Client: The target is a C-type lysozyme inhibitor domain-containing protein from Deinococcus.

Target sequence: MRHLLTLAATLSLSAPALAATSPISMTYRTVHYTCSGGTKLDVIYIRFATRPLFAVVNWQGKQYGLAEALSASGSRYAGLYGPAQAPNGLEWWEHQGQAELNAFTSSGKTKSLLTACKAPRG

Starting minibinder: QDLEEYFKEIVDQFKEALAQQYEDYLDNPEAQKLFKKFYKRLEDIAEETLKFIEALEKMDEIAVYYVIAQFIAEAFEIVEEFEEELEKQ

Structure prediction before any mutation:
Amino acid sequence: MRHLLTLAATLSLSAPALAATSPISMTYRTVHYTCSGGTKLDVIYIRFATRPLFAVVNWQGKQYGLAEALSASGSRYAGLYGPAQAPNGLEWWEHQGQAELNAFTSSGKTKSLLTACKAPRG
Amino acid sequence: QDLEEYFKEIVDQFKEALAQQYEDYLDNPEAQKLFKKFYKRLEDIAEETLKFIEALEKMDEIAVYYVIAQFIAEAFEIVEEFEEELEKQ
């Protein structure tokens, strides 16, 4: 059985073999977060070759695609699509061993949706 | 520009993912129907996404990456749904 969302381990072992058969290689891993208040969130981190990382946030039964954005600290991912409470898109920001999910406002600032998201120790 | 070629290579990765899931079901006619259906869904969203990339790439290269990111989300959903449907066969 092959589950893209259930791969808990990195695919670094298999990446050279895939790269040998394809113009670019795809590697990905899924991280299962628990946020403040007990809310669960799954994020798939995806890399295609050397250009930017992507993240797919699975929240409330829907998947939202984000691309790596410039960040002064940590890893930041942004996208143009979100649920009703984030009609201007979403930001996923990982830093200092935890992460948060934010909505962009119409002015380009952010407001918090989920905080203190942490992955299980692996 | 390299972004259209980059995107087409991303699409090929998801096409290969569908094909690899299908490998264990080659003798199953219902699985073949499912494969054709999901492969076409992937091709349809890839074609639509490419239109957005072509419209945006000279104007806003950063926006192209956000459009690609949304395609990736939809493509993962297609692959996941296909796997779920195959397991019912």
């Amino acid at each position: 059985m092959r589950h893209l969302l259930t791969l808990a381990a990195t695919l670094s072992l298999s990446a050279p073999a895939l790269a040998a058969t394809s113009p670019i290689s795809m590697t990905y891993r899924t991280v299962h977060y628990t946020c403040s208040g007990g809310t669960k969130l799954d994020v798939i981190y995806i890399r295609f070759a050397t250009r930017p990382l992507f993240a797919v946030v699975n929240w409330q039964g829907k998947q939202y695609g984000l691309a790596e954005a410039l960040s002064a600290s940590g890893s930041r991912y942004a996208g143009l699509y979100g649920p009703a409470q984030a009609p201007n898109g979403l930001e996923w920001w990982e830093h200092q061993g935890q992460a948060e999910l934010n909505a962009f406002t119409s002015s380009g600032k952010t407001k918090s949706l989920l905080t203190a998201c942490k992955a299980p120790r692996g | 520009q390299d972004l259209e070629e980059y995107f087409k290579e991303i699409v090929d990765q998801f096409k290969e993912a569908l094909a690899q899931q299908y490998e264990d079901y080659l003798d199953n006619p219902e699985a073949q129907k499912l494969f054709k259906k999901f492969y076409k869904r992937l091709e349809d969203i890839a074609e639509e996404t490419l239109k957005f990339i072509e419209a945006l790439e000279k104007m806003d290269e950063i926006a192209v990456y956000y459009v690609i990111a949304q395609f990736i989300a939809e493509a993962f959903e297609i692959v996941e749904e296909f796997e779920e449907e195959l397991e019912k066969q």

Consultant: All structures here are modeled, so read every effect on binding as a prediction rather than a measurement.

Client: What does E9I+A69L do? Binder E9 touches the target's P23 and I24, and binder A69 sits against its F54, G65, L66 and A67.

Consultant: Predicted affinity falls sharply, and no reliable complex emerges. A69, on the third helix, is closely surrounded, so leucine may not fit, though E9I could contribute.

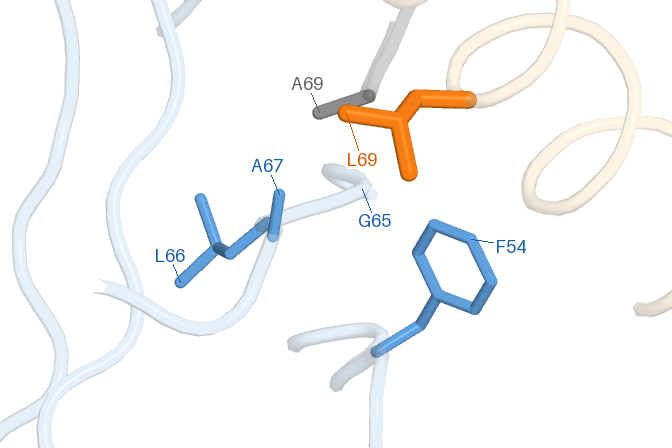
A69L beside target F54, G65, L66 and A67, with the old side chain gray, the new one orange and target residues blue. Here and below, any dashes link polar atoms that lie close in one sampled model; the discussion ignores those that don't recur across predictions.

Client: And A73N+F76Y+E83Y+E87L? A73 meets the target's V56, Q63 and Y64, F76 its L4, Y28, I44 and I46, and both glutamates hydrogen-bond to its H3.

Consultant: Predicted affinity is far lower, with the binder's placement uncertain. Asparagine may crowd position 73, or tyrosine's hydroxyl may suit the greasy patch poorly. These edits cannot be separated.

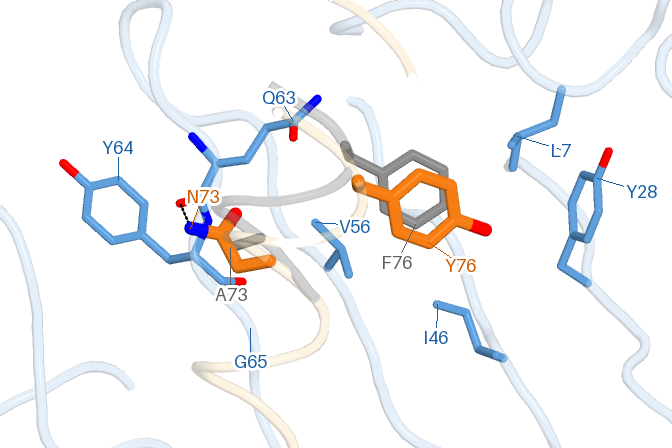
F76Y and A73N near target Y28, I46, V56, Q63 and Y64.

Client: What about Y65L+A69L? Binder Y65 rests on the target's P52, and A69 on its F54 and G65 to A67.

Consultant: Again predicted affinity falls steeply, without a dependable pose. A69L is common to both such pairs, strengthening the suspicion that this spot needs a small residue.

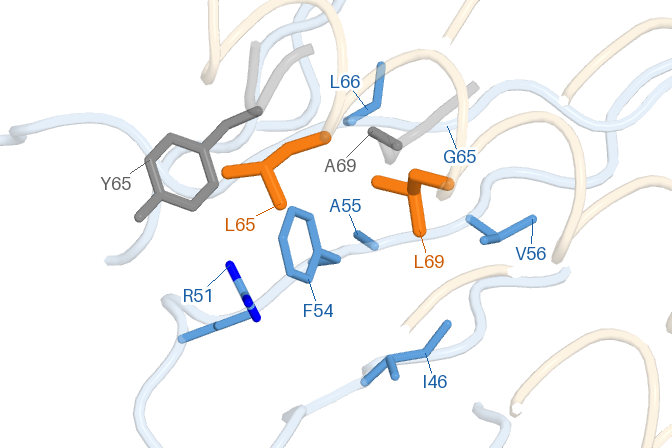
A69L and Y65L near target R51, F54, G65 and L66.

Client: How does I10V+Y66E fare? I10, on the first helix, touches the target's F48, and Y66 covers its A67, A78 and L80.

Consultant: Predicted affinity rises, and this becomes the parent sequence. V10 keeps F48, while E66 lies along target A78, G79 and L80. The binder shifts, bringing its Y6 onto target F54. Slimmer side chains may let it settle better, but neither edit can be credited alone.

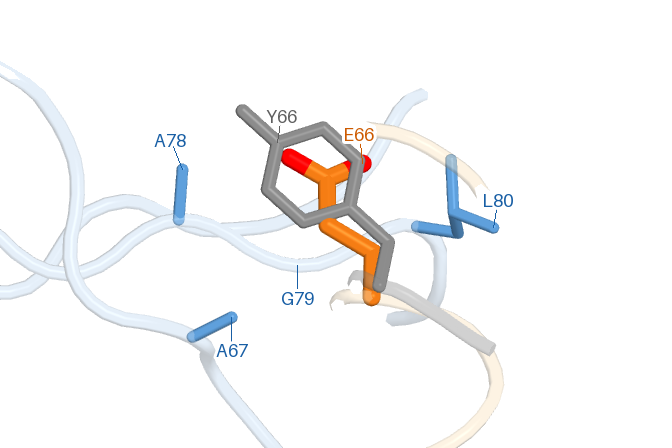
Y66E beside target A67, A78, G79 and L80.

Client: Next is E16L+Q21D+I72M+A73Q. E16 and Q21 have no stable contacts. I72 touches the target's I46, F48 and F54, and A73 its V56, Q63 and Y64.

Consultant: There is a large fall in predicted affinity, and no trustworthy pose. I suspect the edits within the interface, particularly a long glutamine replacing a snug alanine.

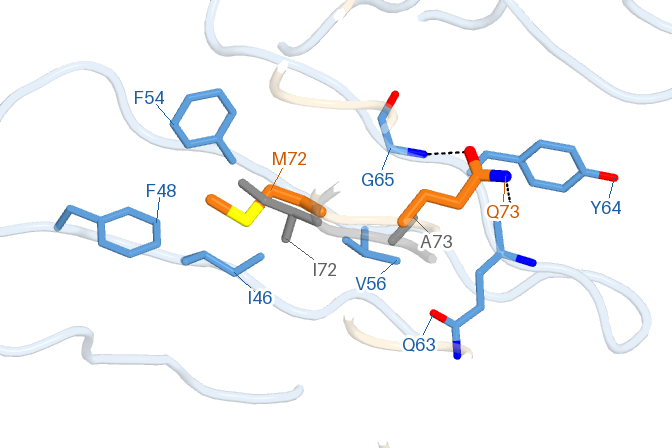
A73Q and I72M near target I46, F48, F54, V56 and Q63.

Client: And E9D+Q13N+E16N+Q21I? E9 touches the target's I24. Q13 hydrogen-bonds to the backbone of its I24 and M26, also touching S25 and F48. The others make no lasting contact.

Consultant: Predicted affinity is about unchanged, so the parent sequence stays. In a shifted pose, D9 still touches I24, N16 grazes target L18 and S22, and N13 keeps the backbone bonds. A shorter amide apparently suffices.

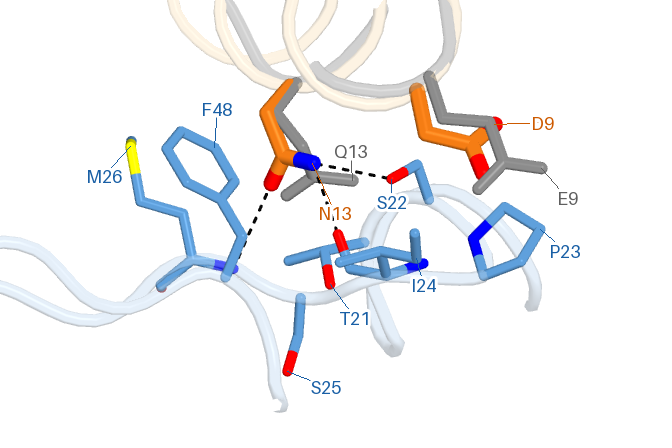
Q13N and E9D near target I24, S25, M26 and F48, with the old binder overlaid on the new pose.

Client: What of E16S+A63V+A73E+V79S? Binder A63 grazes the target's L80, A73 meets its V56, Q63 and Y64, and the others have no steady partner.

Consultant: Predicted affinity is lower. E73 keeps those neighbors, but V63 loses L80, and binder Q70 loses a hydrogen bond to the backbone of target G65. A larger, charged residue at 73 may disturb the helix's seating.

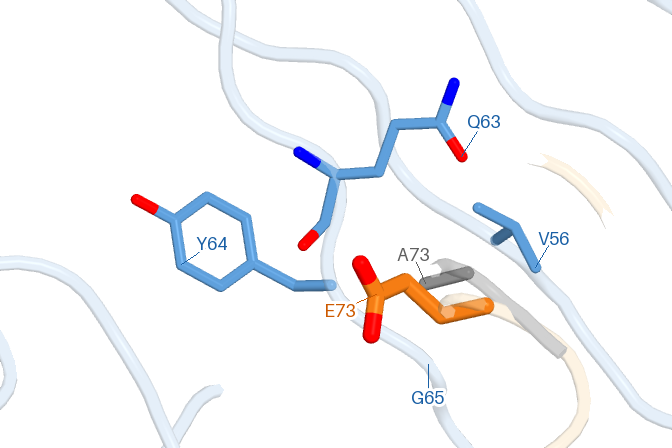
A73E beside target V56, Q63, Y64 and G65.

Client: Then A63L+E66M? A63 only brushes the target's L80, while E66 lies on its A78, G79 and L80.

Consultant: Predicted affinity holds level, and neither edit is kept. Both positions retain their contacts, and binder Y65 gains target F54. Since methionine can stand in, glutamate's charge seems inessential.

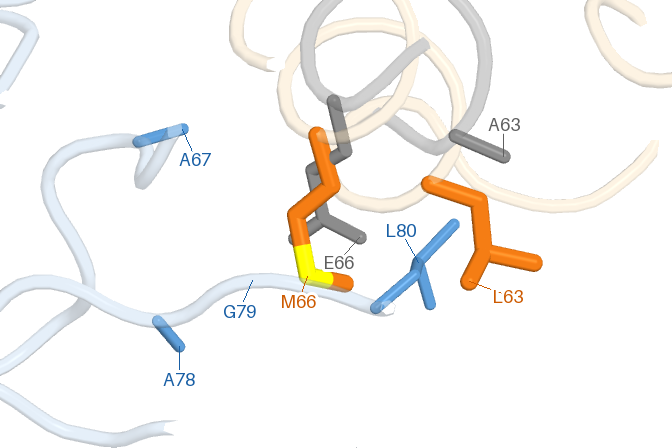
E66M and A63L beside target A67, A78, G79 and L80.

Client: How about E9N+E16Y+E66F+I72F? E9 touches the target's I24, E16 nothing consistently, E66 its A78 to L80, and I72 its I46, F48 and F54.

Consultant: Predicted affinity falls. N9 loses I24, F66 trades A78 for A67, and F72 also reaches target M26. The binder moves, gaining contacts with target Y28 but losing Q13's bond to I24 and Y6's contact with F54. The new rings may push it out of register.

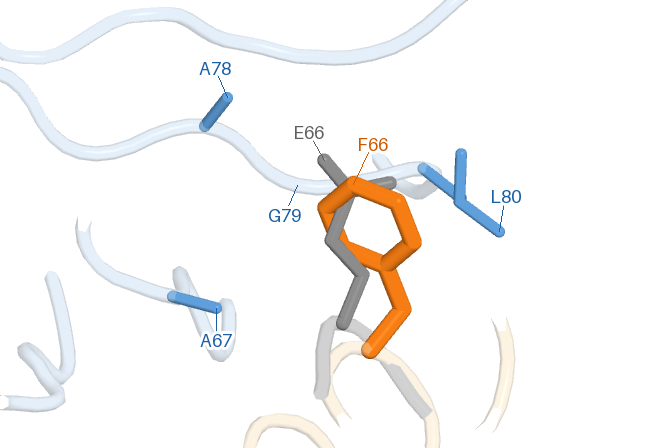
E66F beside target A67, A78, G79 and L80.

Client: And E9T+E16R+I72A+E83D? E9 touches the target's I24 and I72 its I46, F48 and F54. E16 and E83 have no steady contacts.

Consultant: This variant has lower predicted affinity. T9 keeps I24 and R16 skims target A19 and S22, but A72 only grazes I46. Lost hydrophobic packing against the phenylalanines is the likeliest cost.

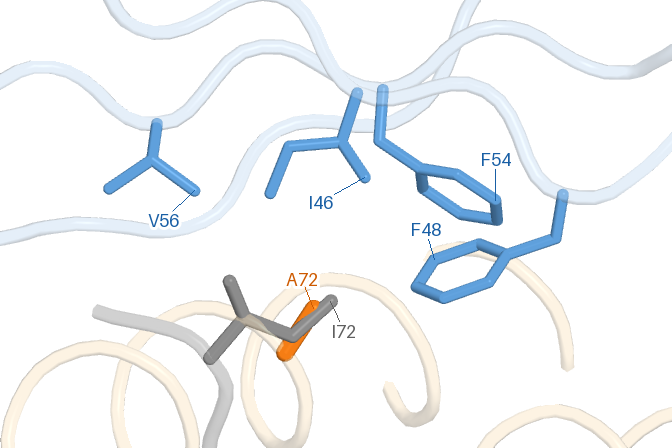
I72A near target I46, F48, F54 and V56.

Client: What happens with E66T+E77L? E66 lies on the target's A78 to L80, and E77 brushes its Q63.

Consultant: Predicted affinity drops. T66 no longer reaches A78, L77 still only brushes Q63, and binder A73 loses target Y64. Threonine may be too short, and it favors helices less, while leucine cannot hydrogen-bond to Q63's side chain.

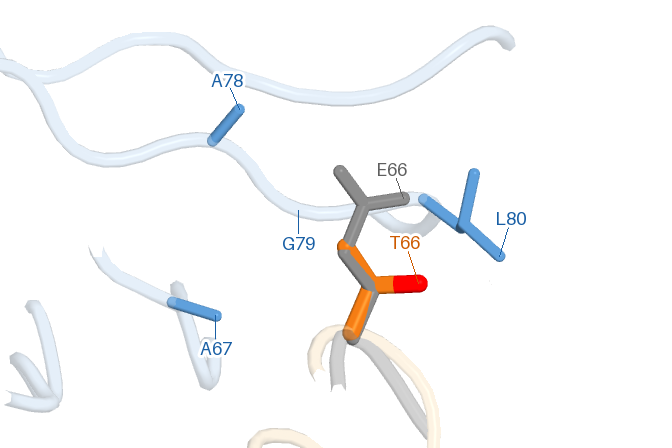
E66T beside target A67, A78, G79 and L80.

Client: And Y6F+F52I+A63L+E66Q? Y6 touches the target's F48 and F54, F52 has no target partner, A63 grazes its L80, and E66 meets its A78 to L80.

Consultant: Predicted affinity barely moves, so the parent sequence stands. F6 adds target I24 and R51, L63 settles on L80, and Q66 keeps A78 and L80, while binder Q13 loses F48. Y6's hydroxyl appears dispensable.

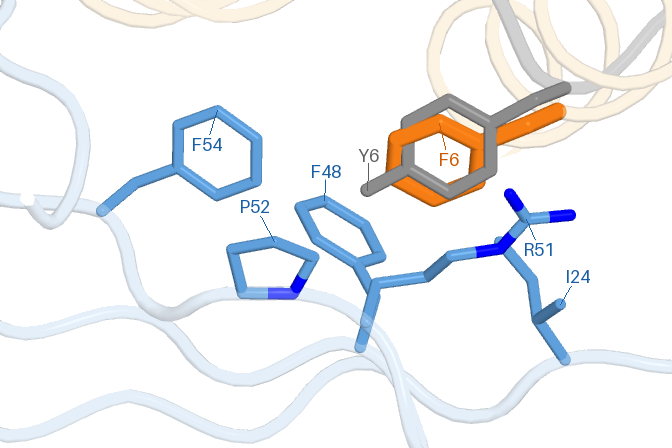
Y6F near target I24, F48, R51 and F54.

Client: What about Y6F+E66R+I72A+A73L? On the target, Y6 meets F48 and F54, E66 meets A78 to L80, I72 meets I46, F48 and F54, and A73 meets V56, Q63 and Y64.

Consultant: Predicted affinity is much lower, and the pose is unresolved. Shrinking 72 and enlarging 73 both echo earlier losses. Arginine's own effect remains unknown.

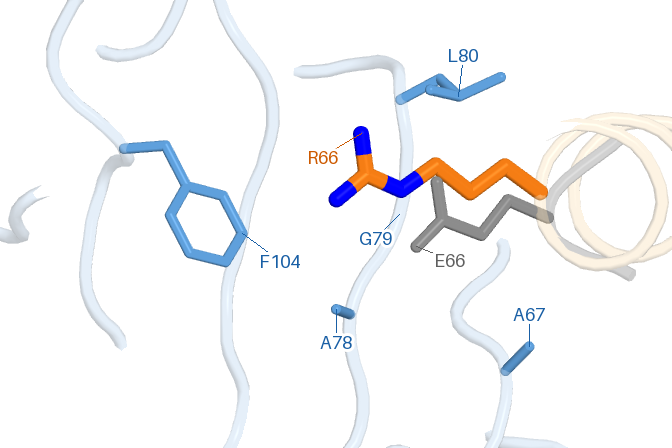
E66R near target A78, G79, L80 and F104, with the variant overlaid on the earlier pose.

Client: Next, E47K+A63L+E74D+E77T? E47 and E74 have no steady target contact. A63 grazes the target's L80, and E77 its Q63.

Consultant: Predicted affinity is higher, making this the parent sequence. L63 rests on L80, T77 hydrogen-bonds to target Q63, and binder Q70 gains a bond to that residue's backbone. Y6 loses F54, and E66 loses G79. Variants with A63L were level before, so the new bonds are a plausible reason, though reduced negative charge might also matter.

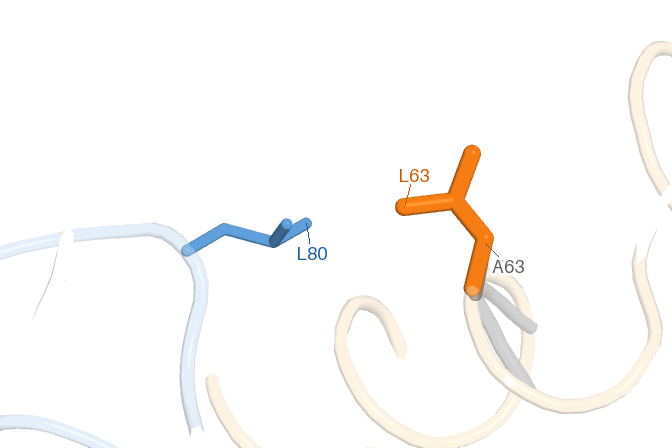
A63L beside target L80, with the old binder overlaid on the new pose.

Client: How does F14L+E66F do? F14 touches the target's M26 and F48, and E66 its A78 and L80.

Consultant: Predicted affinity falls a long way. L14 keeps both partners and F66 adds A67, but the binder shifts: its Y6 leaves target I24 and F48 for F54, and Q13 loses S25. A ring at 66 may again displace it, or leucine may underfill position 14.

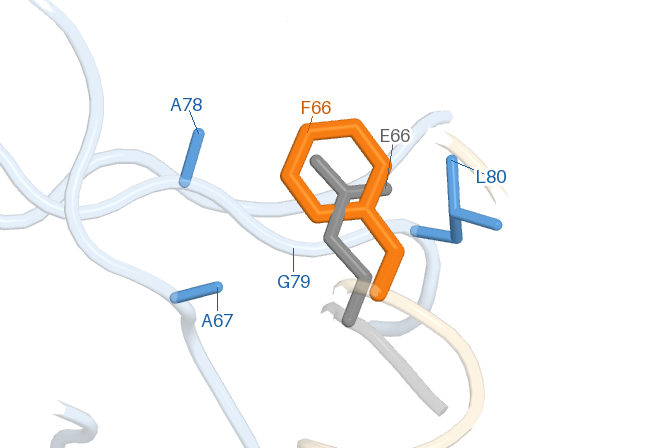
E66F beside target A67, A78, G79 and L80.

Client: And E9V+Q13F+A69Y+F76W? E9 touches the target's I24, Q13 bonds to its I24 and M26 backbone, A69 meets its F54 and G65 to A67, and F76 its Y28, I44 and I46.

Consultant: Predicted affinity is far lower, with no credible placement. Phenylalanine cannot make Q13's side-chain bonds, and bigger rings at 69 and 76 probably overfill the interface.

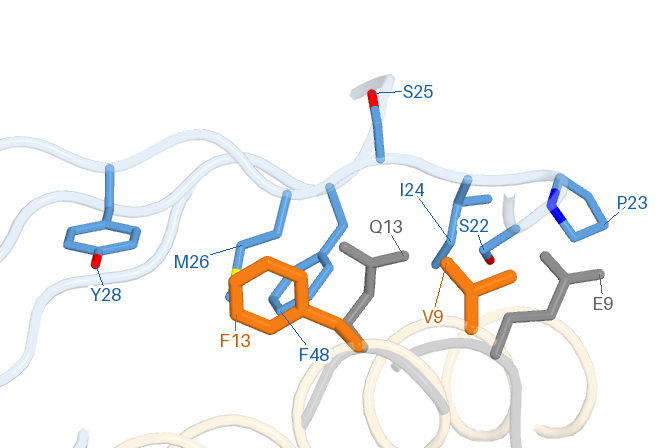
Q13F and E9V near target I24, S25, M26 and F48, with the variant overlaid on the earlier pose.

Client: What about E66M+E80Q? E66 touches the target's A78 and L80, and E80 hydrogen-bonds to its Q63.

Consultant: Predicted affinity stays much the same, and the edits are not retained. M66 adds G79 and Q80 keeps the bond, suggesting neither charge is needed. Elsewhere, small packing gains accompany binder F14's loss of target F48.

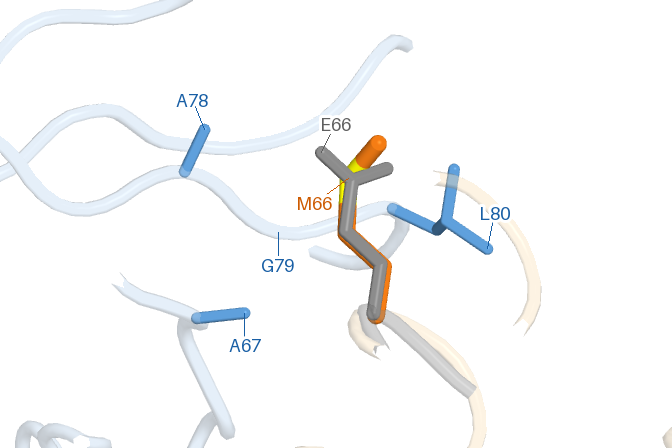
E66M beside target A67, A78, G79 and L80.

Client: And Q13M+E48W? Q13 bonds to the backbone of the target's I24 and M26 and touches its S25 and F48. Binder E48 has no steady contact.

Consultant: Predicted affinity falls. M13 touches target P23, M26 and F48 without the hydrogen bonds, and the binder shifts, taking its F14 off M26 and F48. W48 makes no stable contact, so the missing amide is the likelier cause.

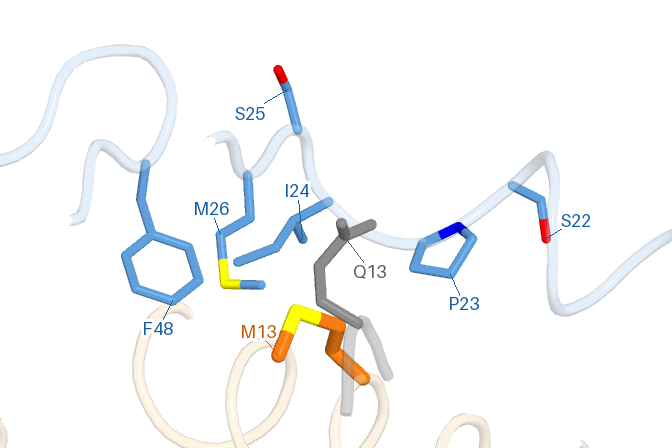
Q13M near target P23, I24, M26 and F48.

Client: Which design is best overall?

Consultant: The one carrying I10V+E47K+A63L+Y66E+E74D+E77T. Its predicted affinity is higher than the starting design's, and its interface is modeled with confidence.

Final sequence: QDLEEYFKEVVDQFKEALAQQYEDYLDNPEAQKLFKKFYKRLEDIAKETLKFIEALEKMDEILVYEVIAQFIADAFTIVEEFEEELEKQ

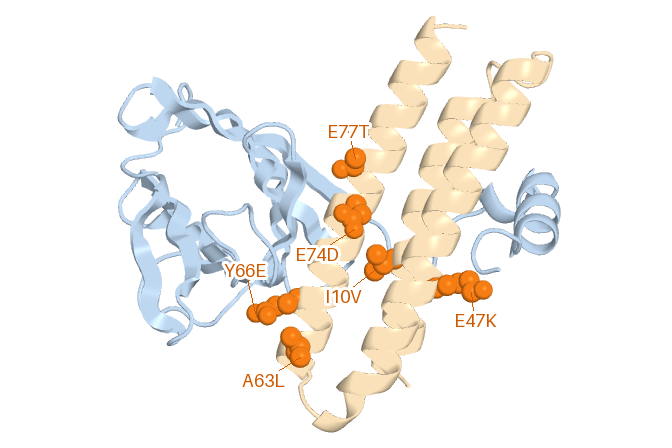
The final complex, with the target pale blue, the binder pale orange and side chains that differ from the start as orange spheres.

Client: What does this target want from a binder?

Consultant: The predictions favor hydrophobic packing from the first and third helices across the target's strands. Binder Y6, V10, F14, I68 and I72 cover target M26, F48 and F54, while F76 meets Y28, I44 and I46. Alanines at 69 and 73 appear to let the third helix lie close.

Around that core, they favor an amide, glutamine or asparagine, at binder 13 for the backbone of target I24 and M26, and polar residues at 70, 77 and 80 for target Q63. Beside target L80, leucine suits binder 63, and unbranched glutamate, glutamine or methionine suits 66.

Because the edits come in groups, the cautions are inferences. The predictions argue against enlarging 69 or 73, shrinking 72 to alanine, placing a ring or threonine at 66, and trading the hydrogen bonds at 13 for a greasy side chain.